Engineer: The target is a DUF1801 domain-containing protein from Flavobacteriaceae, with this sequence: MKPAEEYILKQEESLRSILLYLQVLIEANFSEAELLYKWKLPFYYLNNKPLCYFNATKKGFVDVGFYAKTNLKKYNEFLVSEKRKAVKSLRYYRVEDINEEILVCVLLEAYNIRLL

The starting design is an 81-residue minibinder: MVSLKGKSIEEKREIFRAFIERLKNAGEKREDLLMAFFPSMNEDDMSLFMGLVIKMIDDDMQAEVLDVIMRFEYEGGGSNQ

This is the structural model for those sequences.
């Protein structure tokens, strides 16, 4: 079993369900993205750059983290920065919190800003 | 001031544990310490370091480490060769 898949499957059921659904959505919308295991976390890479990472936290949520030093055009109200300077995240406590349009739009916009 | 050159894995673990304890007491200087130390780490070193951060049960420090890592990945702070 690949290390990133092992990380996902070992999580408690509530967090595991979030992670599995995120995998389905990301792979369906970013078909060229590759799931790697970097720095003890699942990372999706696209064109040799990180698209996002998954962090199943001890605080009971999953963070989908991505590089976004500037504000996005859409859905900024859903982004969590806290004390971070380069990373923003979408934070999910339940599978029902996942909105496919928001997830894909945010990841695509953040990724495309990097290319500029 | 600690070099990782020539160290065994066990020696690196002790260096990283001491560094993590130093980071806990660094307050607003934590990012500066991370930015100073990370260029000396290869990918295996960073993976070992992250594993220790996770074991010490500190989600805030993990988030700060990831923030610095992502900055290196996107802004060219780290080299692949």
């Amino acid at each position: 079993m690949k290390p990133a898949e092992e990380y996902i499957l070992k999580q408690e059921e509530s967090l595991r369900s979030i992670l599995l659904y995120l995998q389905v959505l990301i792979e369906a919308n970013f078909s060229e993205a590759e799931l790697l295991y970097k720095w003890k976390l699942p990372f999706y890479y696209l064109n040799n750059k990180p698209l996002c990472y998954f962090n199943a936290t001890k605080k009971g949520f999953v963070d989908v983290g991505f590089y976004a030093k500037t504000n996005l055009k859409k859905y900024n109200e859903f982004l969590v920065s806290e004390k971070r300077k380069a990373v923003k995240s979408l934070r999910y406590y339940r599978v029902e919190d996942i909105n496919e349009e928001i997830l894909v739009c945010v990841l695509l916009e953040a990724y495309n800003i990097r290319l500029l | 001031m600690v070099s990782l050159k020539g160290k065994s894995i066990e020696e690196k673990r002790e260096i990283f544990r001491a560094f993590i304890e130093r980071l806990k007491n660094a307050g607003e200087k934590r990012e500066d310490l991370l930015m100073a130390f990370f260029p000396s780490m290869n990918e295996d070193d960073m993976s070992l370091f992250m594993g220790l951060v996770i074991k010490m049960i500190d989600d805030d420090m993990q988030a700060e480490v990831l923030d610095v890592i992502m900055r290196f990945e996107y802004e060219g702070g780290g080299s692949n060769q």

How does it sit on the target?

Analyst: None of these binders has been made or tested, so all structures and binding effects are predictions. Binder helix 4 supplies most of the interface. Its L66, I69, M70 and Y74 cover a largely hydrophobic patch that includes the target's W39, L41, F43, P50, Y53, Y67 and V87. Binder D67 hydrogen-bonds to the target backbone at K85, A86 and V87. Helix 3 lies against target W39 and K40, and acidic binder residues pair with lysines around the rim.

Engineer: What does the edit D60H do to the binder?

Analyst: D60, in helix 4, forms a salt bridge with target K59. With histidine, predicted binding is essentially unchanged, so the starting design remains the parent sequence, the best so far and the base for the next edit. H60 finds no lasting partner, which suggests that the bridge contributes little.

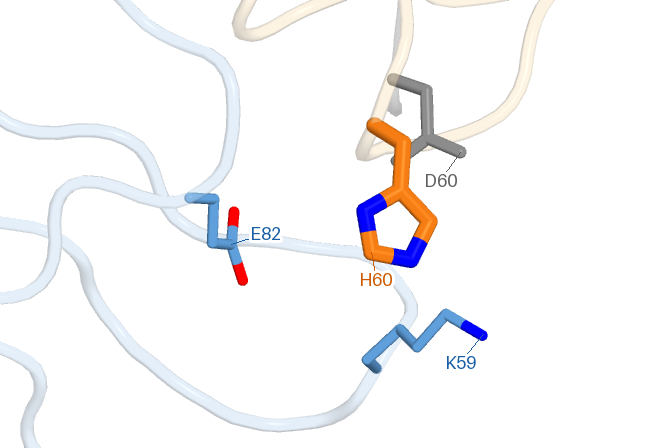
D60H beside target K59 and E82, with the old side chain in gray, the new one in orange and target residues in blue. These views use one predicted model apiece and draw its polar contacts as dashes; the discussion ignores those that don't recur across predictions.

Engineer: How about E31D/Y74L?

Analyst: E31, in helix 2, pairs with target K85. Y74, in helix 4, rests against target P50, Y67 and R114 and hydrogen-bonds to the P50 backbone. Predicted binding is improved, and this becomes the parent sequence. D31 keeps the salt bridge, L74 keeps the same neighbors without the hydrogen bond, and binder D67 gains packing against target V87. Nonpolar contact may be enough at 74, though neither edit can be credited separately.

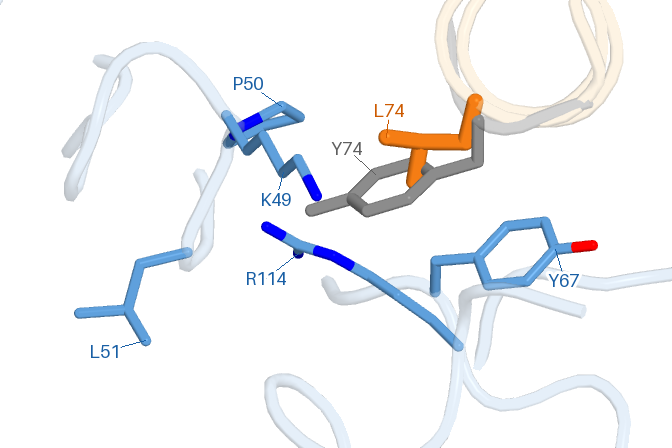
Y74L among target K49, P50, L51, Y67 and R114.

Engineer: And R71Y, also in helix 4?

Analyst: R71 lies against target K85 and A86, its positive charge close to the lysine's. The edit reduces predicted binding and is dropped. Tyrosine only grazes target Y67 and A86. Binder D31 loses its packing with target K85, and binder D67 trades target V87 for A86. The ring may fit this spot poorly enough to offset any relief from charge repulsion.

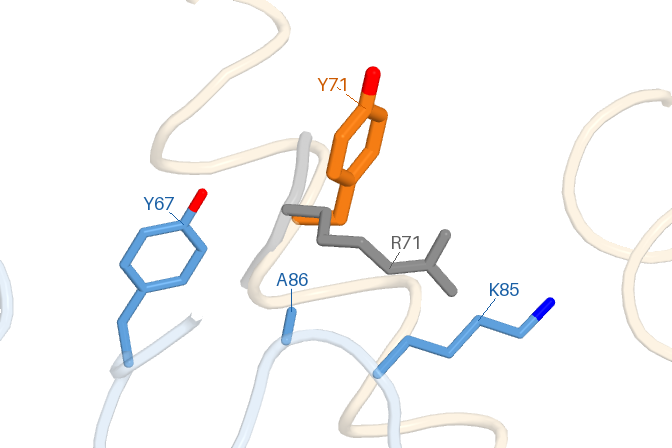
R71Y with target Y67, K85 and A86.

Engineer: What happens with G51W/E75Y?

Analyst: G51, in helix 3, scarcely reaches target K40. E75, in a loop, hydrogen-bonds to target Y67 and forms a salt bridge with target K69. Predicted binding is reduced, so neither edit is kept. W51 gains little contact for its bulk, while Y75 holds on to Y67 but loses the bridge. The missing charge is a plausible cause, although the tryptophan could share the blame.

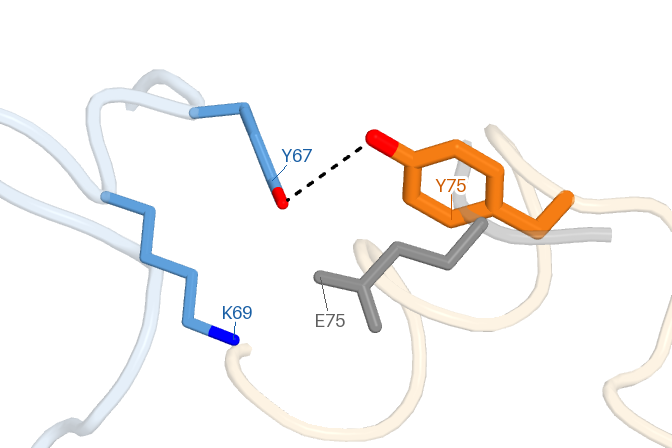
E75Y next to target Y67 and K69.

Engineer: What comes of D67L/E73D?

Analyst: Both are in helix 4. D67 hydrogen-bonds to the backbone of target K85, A86 and V87, while E73 touches target P50 and hydrogen-bonds to target Y45. Predicted binding is greatly reduced, and the pair is discarded. The variant cannot be placed reliably on the target, so its contacts are unknown. A leucine side chain cannot accept hydrogen bonds, which makes D67L the likelier cause, but this step does not separate the edits.

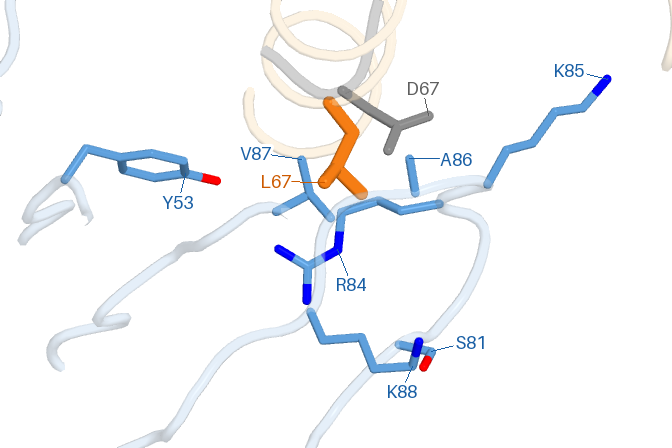
D67L laid onto the parent's pose, with target Y53, S81, R84, K85, A86, V87 and K88.

Engineer: How does S47N fare?

Analyst: S47, in helix 3, brushes target W39 and K40. Predicted binding stays about the same, and serine is retained. Asparagine leans on W39 and hydrogen-bonds to its backbone, but that bond may only repay the cost of taking a polar group out of water.

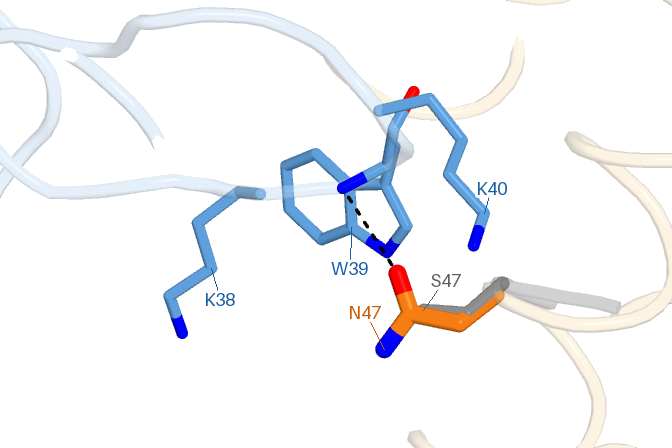
S47N near target K38, W39 and K40.

Engineer: What about R71I?

Analyst: The arginine still touches target K85 and A86, with like charges close together. Isoleucine improves predicted binding and enters the parent sequence. It contacts A86, while binder M46 gains contact with target W39 and binder D31 loses packing against K85. Tyrosine also removes the charge, so the difference may lie in how a smaller, aliphatic side chain fits beside A86.

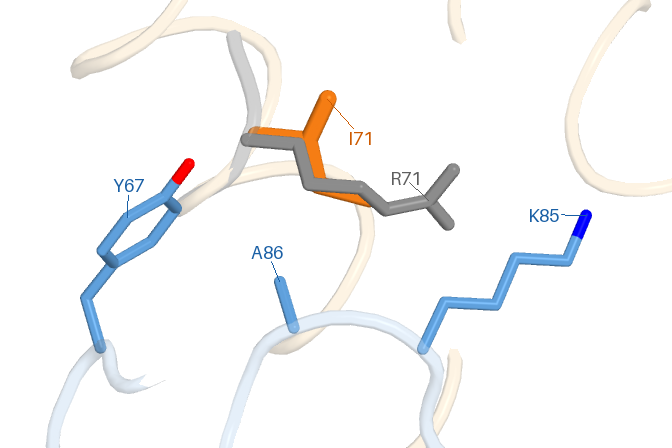
R71I alongside target Y67, K85 and A86.

Engineer: And I69L/I71R?

Analyst: In helix 4, I69 sits against target W39 and I71 against target A86. Predicted binding is improved, and both edits carry forward. L69 stays on W39, which binder M70 now reaches too, and R71 returns to its place by target K85. This sequence differs from the E31D/Y74L parent only by I69L, so leucine earns the credit over that design, perhaps because its branching suits the tryptophan ring. It does not follow that arginine is preferable to isoleucine at 71.

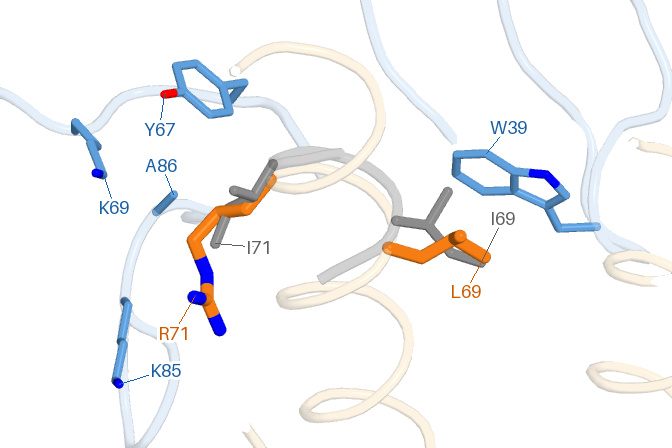
I69L/I71R with target W39, Y67, K69, K85 and A86.

Engineer: What is the effect of D59Y?

Analyst: D59, early in helix 4, lies along target T57, K58 and K59 and hydrogen-bonds to the backbone of those lysines. There is no clear change in predicted binding, so the parent sequence stands. Tyrosine contacts target T57, K59 and F61 and hydrogen-bonds to target D63 and R91. One set of interactions seems to substitute for the other.

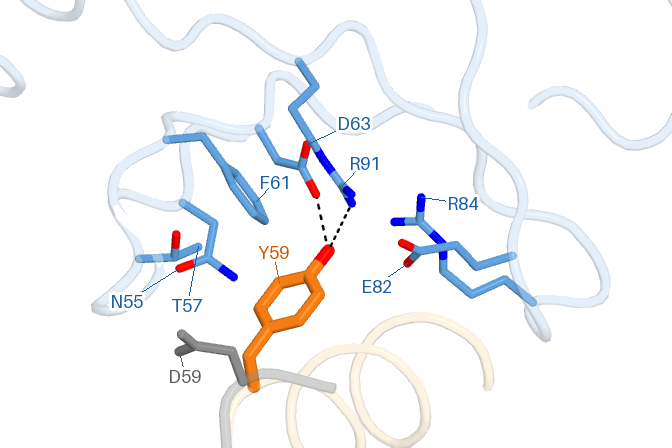
D59Y amid target N55, T57, F61, D63, E82, R84 and R91.

Engineer: Where does Q62H lead?

Analyst: Q62, in helix 4, has only a glancing contact with target N55. Histidine gives improved predicted binding and is adopted. It lightly touches target L41 and N55, while binder L66 shifts its contact from L41 to target W39. The benefit may come from that repacking, since histidine's own contacts explain little.

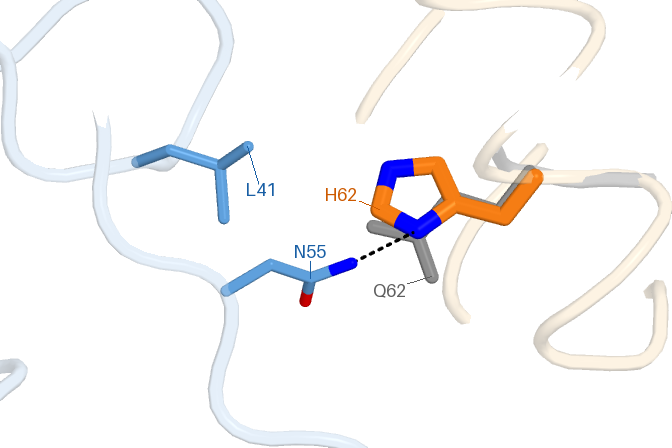
Q62H beside target L41 and N55.

Engineer: And I57V, in the loop before helix 4?

Analyst: I57 makes marginal contact with target K58. Predicted binding is improved, and valine joins the parent sequence. Its backbone hydrogen-bonds to K58, and binder H62 settles against target L41. The shorter side chain may let the loop take a more suitable position.

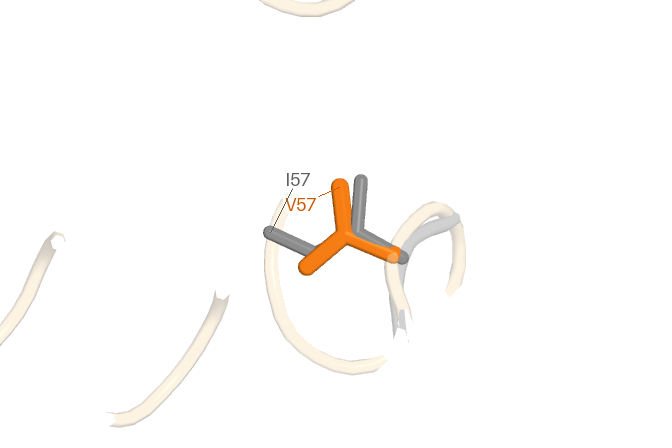
I57V, with no target residue close enough to be drawn.

Engineer: What does D60E/R71Y do?

Analyst: D60 bridges to target K59 but also sits near the negative charge of target E82. R71 rests on target K85 and A86. The pair leaves predicted binding roughly unchanged and is not kept. E60 has no stable contact, and Y71 lies against A86. Since R71Y alone reduces predicted binding in an earlier parent, its effect seems to depend on the surrounding sequence.

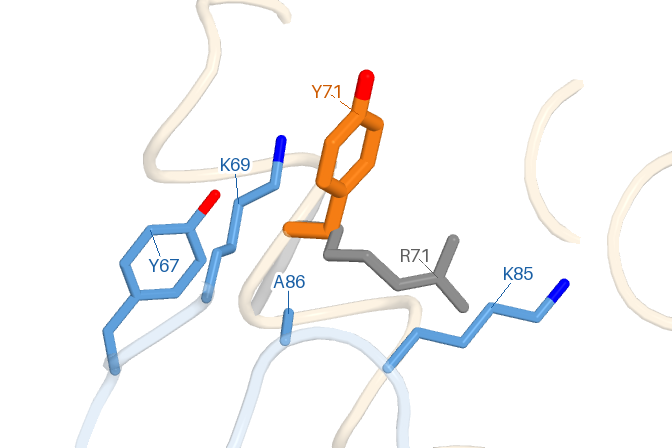
R71Y near target Y67, K69, K85 and A86.

Engineer: How about A36E/V65I?

Analyst: Neither A36, in helix 2, nor V65, in helix 4, touches the target consistently. Predicted binding is about level, and the parent sequence stays. The new side chains do not engage the target either, which probably explains the indifference.

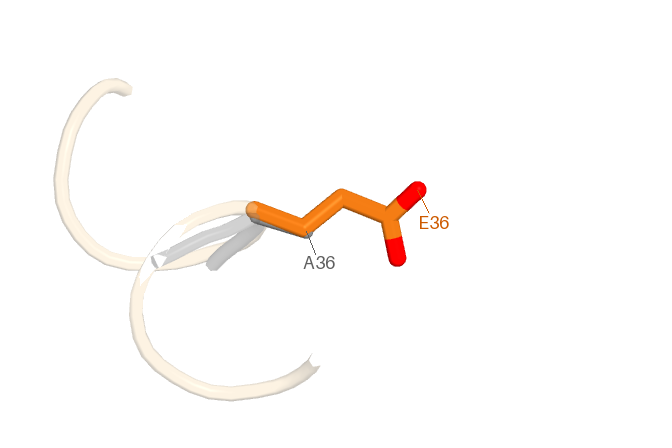
A36E, with no target residue near enough to show.

Engineer: What happens with D60Q?

Analyst: It replaces the aspartate that pairs with target K59 near target E82. Predicted binding is effectively unchanged, so D60 remains. Glutamine touches E82, giving up both the attraction and the repulsion. Together with the histidine and glutamate variants, this suggests a tolerant position.

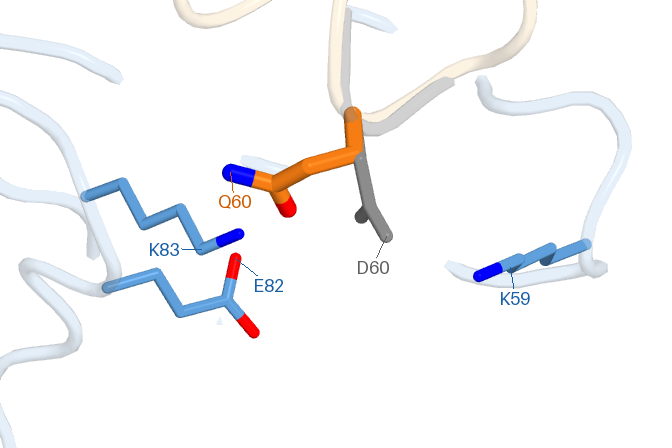
D60Q with target K59, E82 and K83.

Engineer: And D67W?

Analyst: D67 nestles against target R84 and V87 and hydrogen-bonds to the backbone from K85 to V87. Predicted binding is sharply reduced, and the edit is rejected. Tryptophan contacts target Y67, A86 and V87, but those hydrogen bonds vanish and the binder shifts. Binder D31 loses its salt bridge to K85, and binder S47 and I54 lose hydrogen bonds to target W39 and K58. The small carboxylate appears to anchor the whole pose, which also fits the D67L/E73D result.

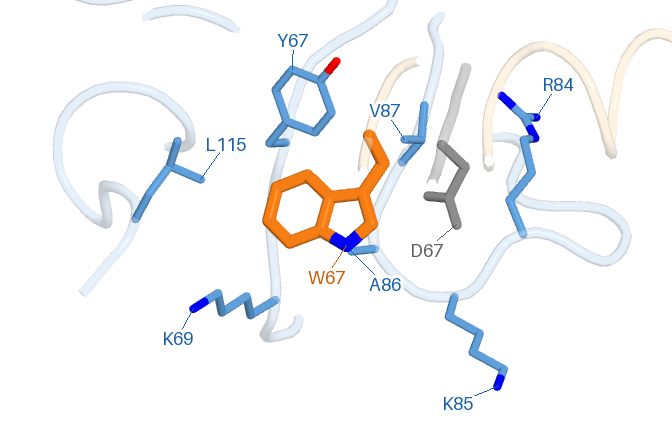
D67W among target Y67, K69, R84, K85, A86, V87 and L115.

Engineer: How does M70S fare?

Analyst: M70, in helix 4, reaches target W39, F43 and V87. With serine, predicted binding is reduced, so methionine stays. S70 only skims target W39, Y67 and V87, and binder H62, E64 and D67 also lose packing. A short, polar side chain probably leaves this hydrophobic patch underfilled.

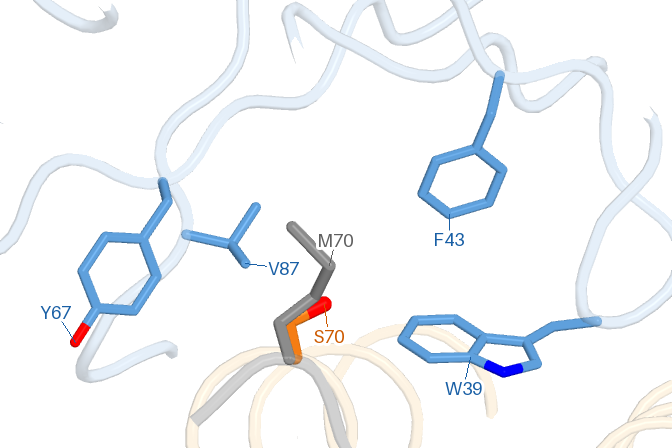
M70S facing target W39, F43, Y67 and V87.

Engineer: Which design is best overall?

Analyst: It carries E31D/I57V/Q62H/I69L/Y74L. Its predicted binding is greatly improved over the start, and its interface is modelled with confidence. Its sequence is: MVSLKGKSIEEKREIFRAFIERLKNAGEKRDDLLMAFFPSMNEDDMSLFMGLVIKMVDDDMHAEVLDVLMRFELEGGGSNQ

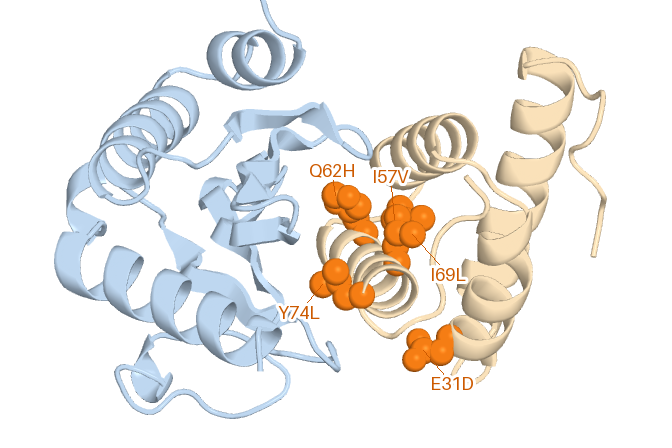
The whole final complex, with the target in pale blue, the binder in pale orange and side chains that differ from the start as orange spheres.

Engineer: So what does this target want from a binder?

Analyst: Above all, the predictions favor aspartate at binder position 67, hydrogen-bonded to the target backbone from K85 to V87. Beside it they favor a nonpolar helix face, with a long side chain such as methionine at 70 reaching target W39, F43 and V87, and leucine at 69 against W39. Histidine at 62, by target L41, and valine at 57, by target K58, each help. Leucine at 74 and aspartate at 31 are supported only as a pair, and glutamate at 75 looks worth keeping opposite target K69.

Binder positions 36, 47, 59, 60 and 65 tolerate the substitutions tried, while 71 accommodates isoleucine or arginine more dependably than tyrosine. The predictions argue against a hydrophobic replacement at 67, a small polar residue at 70, and the pairing of large aromatics at 51 and 75.